Client: A methionine, the second of an adjacent pair, lies in a site ringed by histidines and arginines. It belongs to my target, a winged helix DNA-binding protein from Alphaproteobacteria.

The target sequence: MPALSEMEFALVIQSNAYHRWIARCAAAAGGQGLSAMDVQILHAVNHRGRTKSLTELTMMFNIDDTHVVAYALKKLEAQKLVKSGRRGKEKTVAITGAGAALCLRYREVREALLVSGMKQLGMDEARLSELAALMRMLSGQYDQASRAAASL

My starting minibinder, 68 residues long: DDDDDEDFIFYVMLYGDSEEDDERLIRIAFRLIRRIIRILRNGPGSPEARDRIARNIWLIAVILILLQ

Predicted structure:
Amino acid sequence: MPALSEMEFALVIQSNAYHRWIARCAAAAGGQGLSAMDVQILHAVNHRGRTKSLTELTMMFNIDDTHVVAYALKKLEAQKLVKSGRRGKEKTVAITGAGAALCLRYREVREALLVSGMKQLGMDEARLSELAALMRMLSGQYDQASRAAASL
Amino acid sequence: DDDDDEDFIFYVMLYGDSEEDDERLIRIAFRLIRRIIRILRNGPGSPEARDRIARNIWLIAVILILLQ
């Protein structure tokens, strides 16, 4: 099925472009050397300024390996964007003033440079939501095929 | 629609910080619960049905974290 192969290649290209954008947007906001995962976790920590546990963050991103999230938090803390703590035996993390400021500047840059361009391109919310729905449907089919392959 | 609901949840997770969002998240949570019930009543035997249930449960968990 040639169209499936075309879609798969487009997915690779889009993923690469998206990750480059996140890193460049974060750099413009004042956060150098942050990966897309780092930036996304930073925003989740920033949500309402509430102290969050490592468990909550791994659940929010549906990540099986907590070391992925912990590694991102280590990088963010090294830049003083978040601060680690504990609640009993559980590791926690809270946003810092610098982290909150970076998230605000990131959103301003994103609005000015990406969101405005999407509106000019005619990519409205309905079209973007339709695309997101198709991507979720395809994710389900890949997962089903992966499970079937695992039983061969 | 289900797709609009997920878009909003992830928007709030990454970019939202308004308490006005809470009312909409709560309505979404109830829709997700009703969808799970509908799948269970229609026979949750297929892998696709179980995947939809698991996804909805995960989204409800995310909403609960966001509402705290």

How do they meet?

Consultant: That methionine is the target's Met60, and the binder covers it with Met13 from helix 1 and Val62 and Ile65 from helix 3. Binder Tyr15 rests against target His43, Tyr106, Arg107 and Arg110, while the binder's acidic N-terminal stretch forms salt bridges with target Arg136. Every structure and binding outcome here comes from a prediction model, with nothing measured.

Client: Taking that design as the incumbent, what does p.Arg55Leu + p.Leu67Phe do?

Consultant: The pair is predicted to impair binding and is dropped. Both mutations lie in helix 3. Binder Arg55 sits near the like charge of target Arg136, whereas leucine has no stable partner. Position 67 only grazes target Arg48 with either side chain. Relieving repulsion ought to help, and binder Asp3 even gains a salt bridge to Arg136, so the contacts leave the loss unexplained.

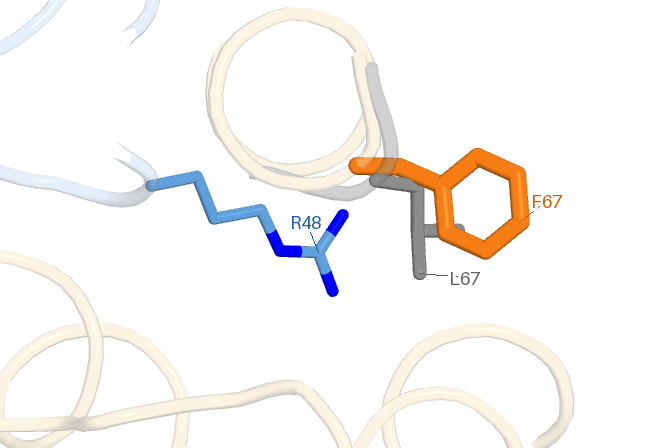
The p.Leu67Phe mutation beside target Arg48, with the old side chain gray, the new one orange and the target blue. Dashes in these pictures mark polar contacts in a single prediction; the description keeps to bonds found in a majority of the models.

Client: What about p.Asp7Ala + p.Glu48Phe?

Consultant: Predicted affinity is about unchanged, so the incumbent stays. Alanine in helix 1 gives up the salt bridge to target Arg136. Phenylalanine in helix 3 trades a hydrogen bond with target Gln144 for glancing contact with Gln144 and Arg147. These polar links seem dispensable, although opposite effects could be cancelling.

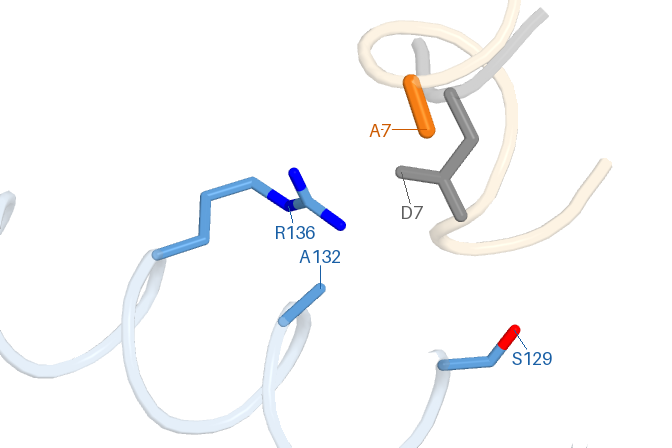
The p.Asp7Ala mutation with target Ser129, Ala132 and Arg136.

Client: And a larger ring, p.Tyr15Trp?

Consultant: It is predicted to be harmless, without an advantage worth keeping. At the end of helix 1, tryptophan meets the same target residues as tyrosine and preserves the backbone hydrogen bond to target Arg107, though binder Leu14 loses touch with target Gln40. The surface apparently accepts either ring.

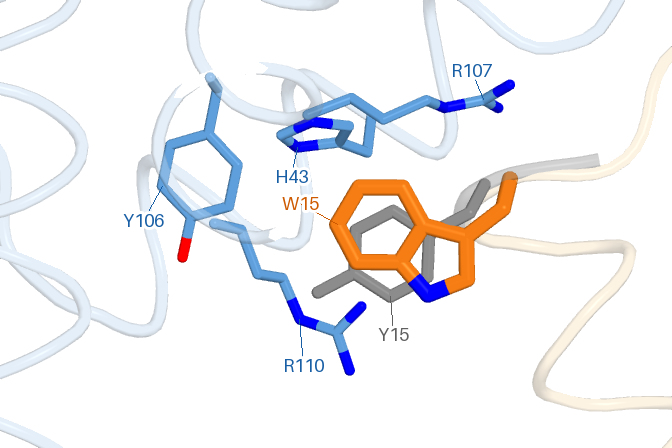
The p.Tyr15Trp mutation among target His43, Tyr106, Arg107 and Arg110.

Client: How does p.Trp58Arg fare?

Consultant: It is a predicted gain and becomes the incumbent. In helix 3, tryptophan lies against target Met59 and Asn62 and donates a hydrogen bond to the Met59 backbone. Arginine instead both touches and hydrogen-bonds to Asn62, so a flexible polar donor may suit this target loop better.

The effects spread. Binder Gly16 gains a backbone hydrogen bond to target His47 and binder Val62 reaches target Met59, while some contacts lapse, including the salt bridge from binder Asp51 to target Arg147. Part of the benefit may come from this resettling.

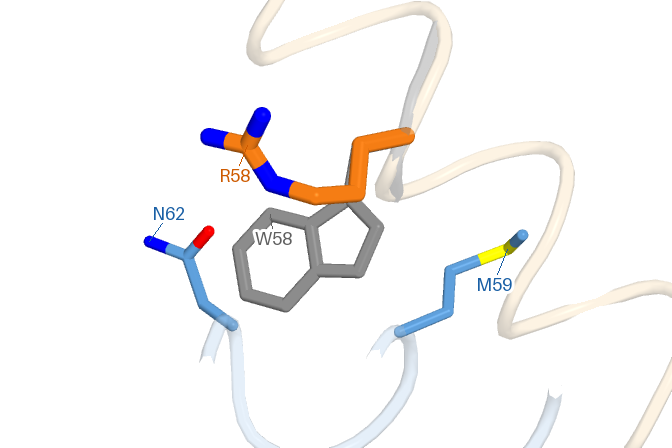
The p.Trp58Arg mutation near target Met59 and Asn62, with the old binder laid onto the new pose.

Client: What happens with p.Asp17Gln + p.Arg58Lys?

Consultant: Predicted affinity decreases sharply, and neither mutation is kept. In the loop after helix 1, binder Asp17 has a backbone hydrogen bond to target Arg48 that glutamine lacks. Lysine still hydrogen-bonds to target Asn62 but no longer lies against it. Losing a negative charge near target arginines could matter, as could losing the flat guanidinium group at 58, and this candidate cannot separate them.

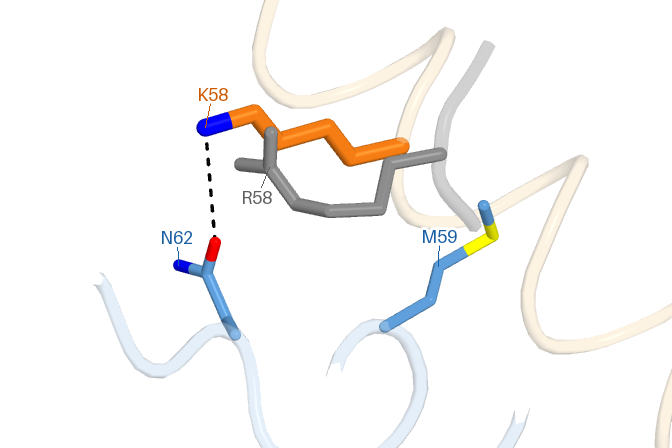
The p.Arg58Lys mutation beside target Met59 and Asn62.

Client: What is the effect of p.Val12Gly?

Consultant: It is predicted to be very harmful, so valine stays. This helix 1 side chain rests against target His47, whereas glycine offers that residue only a backbone hydrogen bond. The bond probably cannot repay the lost nonpolar contact, and glycine's flexibility may also weaken the helix.

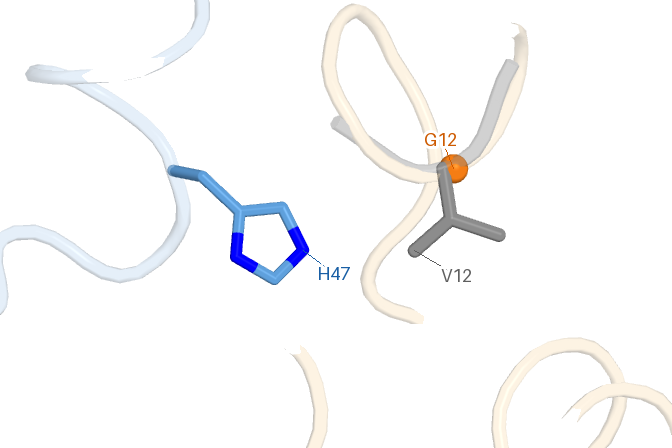
The p.Val12Gly mutation next to target His47.

Client: And p.Asp17Glu?

Consultant: The candidate is level by the score and is not adopted. The longer side chain forms a salt bridge with target Arg107, but the backbone hydrogen bonds to target Arg48 from binder positions 17 and 66 both disappear. It looks like an even trade on a basic surface.

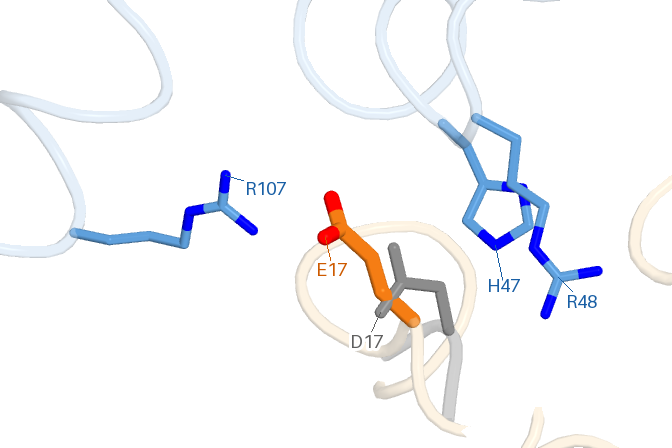
The p.Asp17Glu mutation with target His47, Arg48 and Arg107.

Client: Where does p.Asp4Arg + p.Phe10Trp land?

Consultant: It is superior by the score and takes over as incumbent. Both mutations are in helix 1. Binder Asp4 only brushes target Arg136, and arginine finds no lasting partner. Binder Phe10 scarcely reaches target Gln40, whereas the larger tryptophan settles against Gln40 and Phe61. Filling that space is a plausible cause, but the charge reversal at position 4 comes with it, so neither earns sole credit.

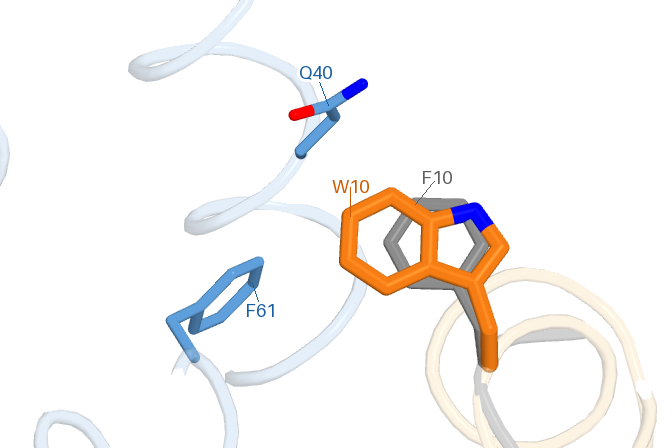
The p.Phe10Trp mutation beside target Gln40 and Phe61.

Client: How about p.Leu14Thr + p.Ile65Trp?

Consultant: That is a large predicted loss, and the incumbent holds. In helix 1, binder Leu14 sits against target Gln40 and His43, while the shorter threonine merely skims His43 and Arg107. In helix 3, binder Ile65 contacts target Glu56 and Met60 and makes a backbone hydrogen bond to Arg50. Tryptophan keeps Glu56 and hydrogen-bonds to it, but loses the other two. Hydrogen bonds along the target's His47 to Arg50 loop also rearrange. Either mutation could be spoiling a close fit.

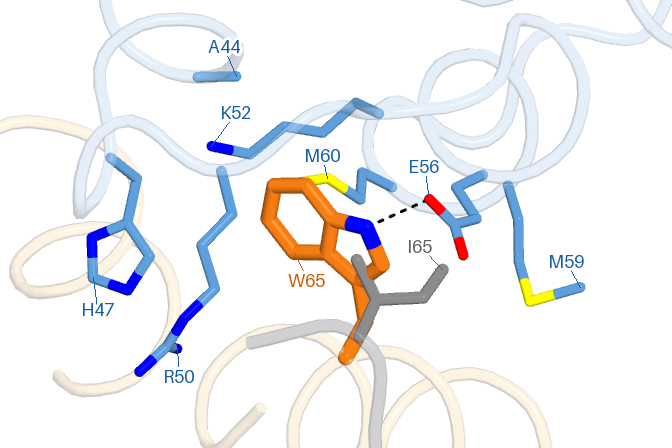
The p.Ile65Trp mutation amid target residues including His47, Arg50, Glu56, Met59 and Met60.

Client: What do you make of p.Asp3Gly + p.Asp7Ala?

Consultant: Together they are predicted to improve binding, and both are carried forward. Early in helix 1, glycine gives up most of Asp3's contact with target Arg136, and alanine loses Asp7's salt bridge to it. Binder Asp1 now bridges to that arginine instead. One acidic partner may be enough there, though the exchange does not clearly explain a gain.

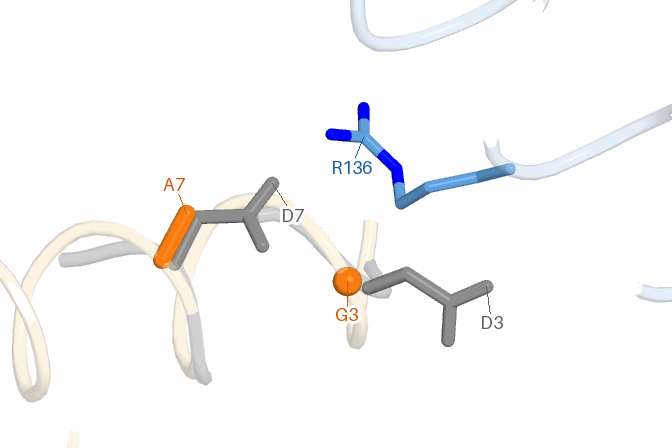
The p.Asp3Gly + p.Asp7Ala mutations near target Arg136.

Client: And p.Tyr15Trp + p.Val62Leu?

Consultant: This candidate is far inferior by the score and is discarded. Tryptophan keeps target His43 and Arg110, adds Tyr106, and engages Arg107 through a backbone hydrogen bond in place of packing. In helix 3, binder Val62 touches both target Met59 and Met60, but leucine reaches only Met60. Binder Leu14 also loses target His43. Since tryptophan is tolerated in the starting design, suspicion falls on leucine's different shape.

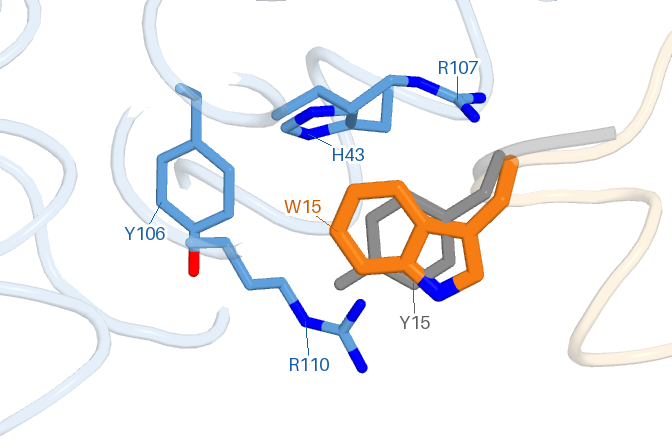
The p.Tyr15Trp mutation with target His43, Tyr106, Arg107 and Arg110.

Client: What does p.Leu14Phe give?

Consultant: A predicted loss, so leucine remains. Phenylalanine retains target Gln40 and His43 and adds Phe61. Binder Trp10, whose hold on Gln40 and Phe61 is no longer steady in the incumbent, regains it, and binder Tyr15 hydrogen-bonds to target Arg110. These extra contacts do not account for the result. Perhaps the rigid ring fits only with strain.

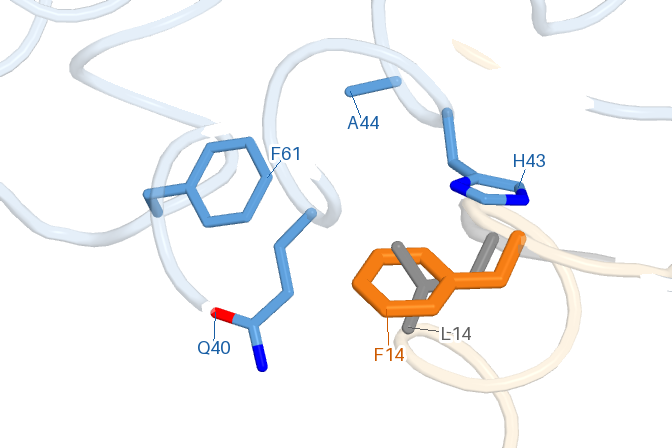
The p.Leu14Phe mutation among target Gln40, His43, Ala44 and Phe61.

Client: How does p.Asp17Glu behave on this incumbent?

Consultant: Again it is predicted to be harmless, and again aspartate stays. Glutamate loses the backbone hydrogen bond to target Arg48 and only grazes Arg48 and Arg107, while binder Tyr15 gains a backbone hydrogen bond to Arg107. The exact contact at position 17 seems negotiable when its charge is preserved.

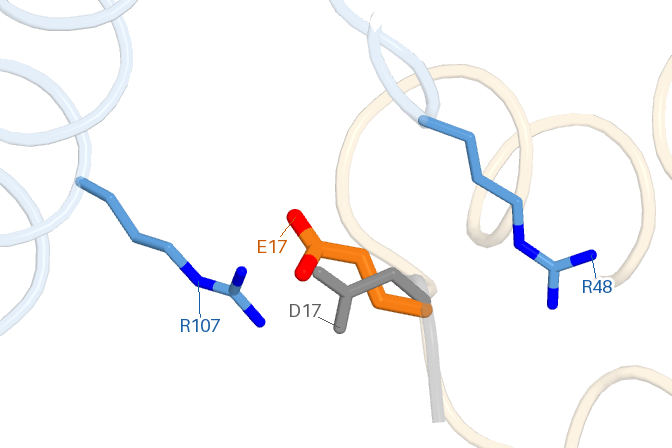
The p.Asp17Glu mutation beside target Arg48 and Arg107.

Client: And p.Tyr15Trp by itself here?

Consultant: Predicted affinity hardly moves, so tyrosine is retained. Tryptophan makes the same contacts as in the candidate that also carries p.Val62Leu, including the added one with target Tyr106. That points to leucine at 62, alone or in combination with tryptophan, as the source of that large loss.

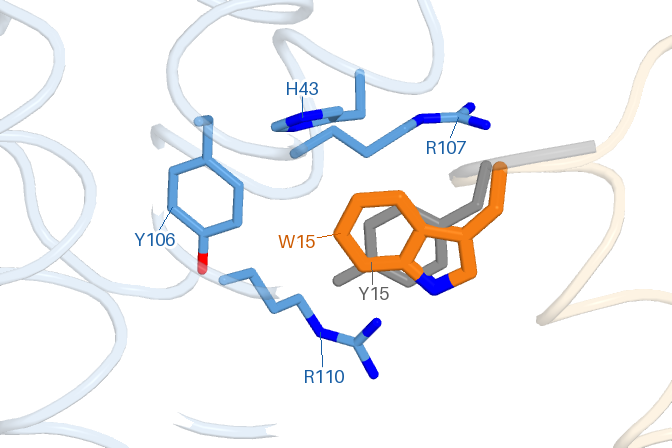
The p.Tyr15Trp mutation alongside target His43, Tyr106, Arg107 and Arg110.

Client: What about p.Asp1Ser + p.Leu14Met?

Consultant: The pair is neutral by the score, leaving the incumbent in place. Serine at the binder's N-terminus loses the salt bridge to target Arg136. Methionine keeps leucine's contacts with target Gln40 and His43 and adds Phe61. Phenylalanine reaches those same residues with a predicted loss, so flexibility may matter, although the serine complicates the comparison.

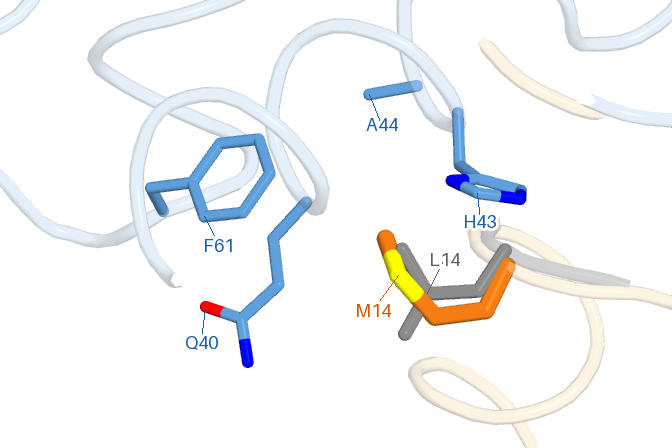
The p.Leu14Met mutation among target Gln40, His43, Ala44 and Phe61.

Client: What if p.Gly3Asp restores the original residue?

Consultant: There is no appreciable predicted change, and glycine stays. Aspartate recovers the fuller contact with target Arg136, and binder Glu48 gains a salt bridge to target Arg147, without evident benefit. Position 3 thus looks indifferent, which suggests that p.Asp7Ala supplies the gain from their pairing. That may depend on context, since it brings none alongside p.Glu48Phe in the starting design.

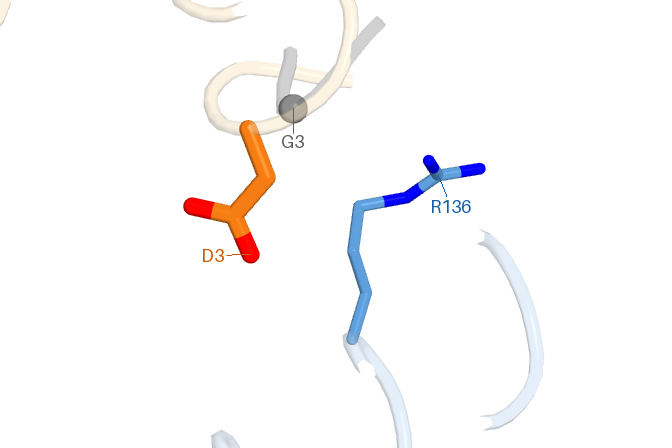
The p.Gly3Asp mutation next to target Arg136.

Client: How does p.Asp17Ala + p.Leu66Ile compare?

Consultant: Predicted affinity decreases, and the candidate is set aside. Alanine loses the loop's backbone hydrogen bond to target Arg48, along with the negative charge. In helix 3, isoleucine leans on target His47 just as leucine does, and binder Trp10 regains target Gln40 and Phe61. A need for an acid at 17 would fit the glutamate, glutamine and alanine results, but both uncharged residues come with a second mutation.

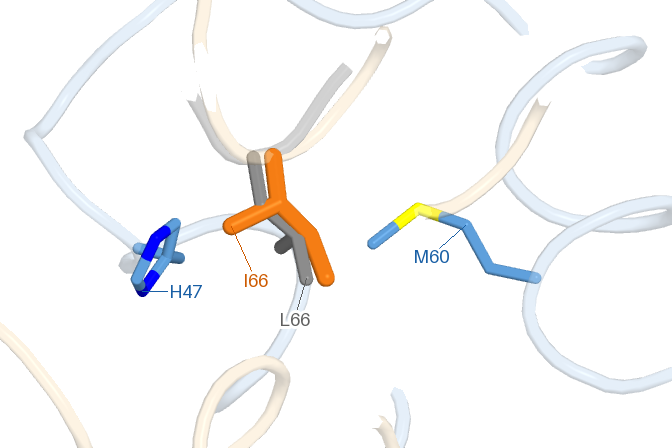
The p.Leu66Ile mutation near target His47 and Met60.

Client: Which design is best overall?

Consultant: The incumbent, carrying p.Asp3Gly + p.Asp4Arg + p.Asp7Ala + p.Phe10Trp + p.Trp58Arg. It is far superior to the starting design by the score, and its interface is predicted with confidence.

Its sequence: DDGRDEAFIWYVMLYGDSEEDDERLIRIAFRLIRRIIRILRNGPGSPEARDRIARNIRLIAVILILLQ

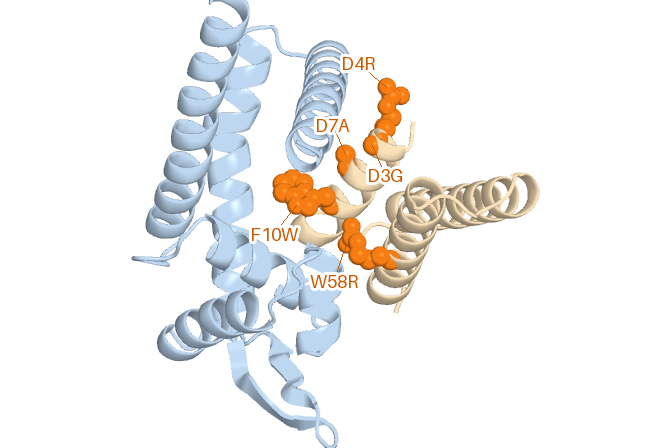
The final complex, with the target pale blue, the binder pale orange and side chains that differ from the start as orange spheres.

Client: So what does this target want from a binder?

Consultant: The predictions favor closely fitted nonpolar side chains: binder Met13, Val62 and Ile65 around target Met60, binder Val12 and Leu66 by target His47, and leucine or perhaps methionine at 14 against target Gln40 and His43. Binder position 15 takes tyrosine or tryptophan beside target Arg107 and Arg110.

Around that core, they favor arginine at 58 for target Asn62 and probably an acid at 17 near target Arg48. Tryptophan at 10 is supported only together with arginine at 4, and its contacts come and go. Several acids facing target Arg136 appear unnecessary.

They argue against glycine at 12, phenylalanine at 14 and leucine at 62, and against the pairs p.Leu14Thr + p.Ile65Trp and p.Asp17Gln + p.Arg58Lys. In the nonpolar core, matching the target's shape seems to count for more than adding bulk or contacts.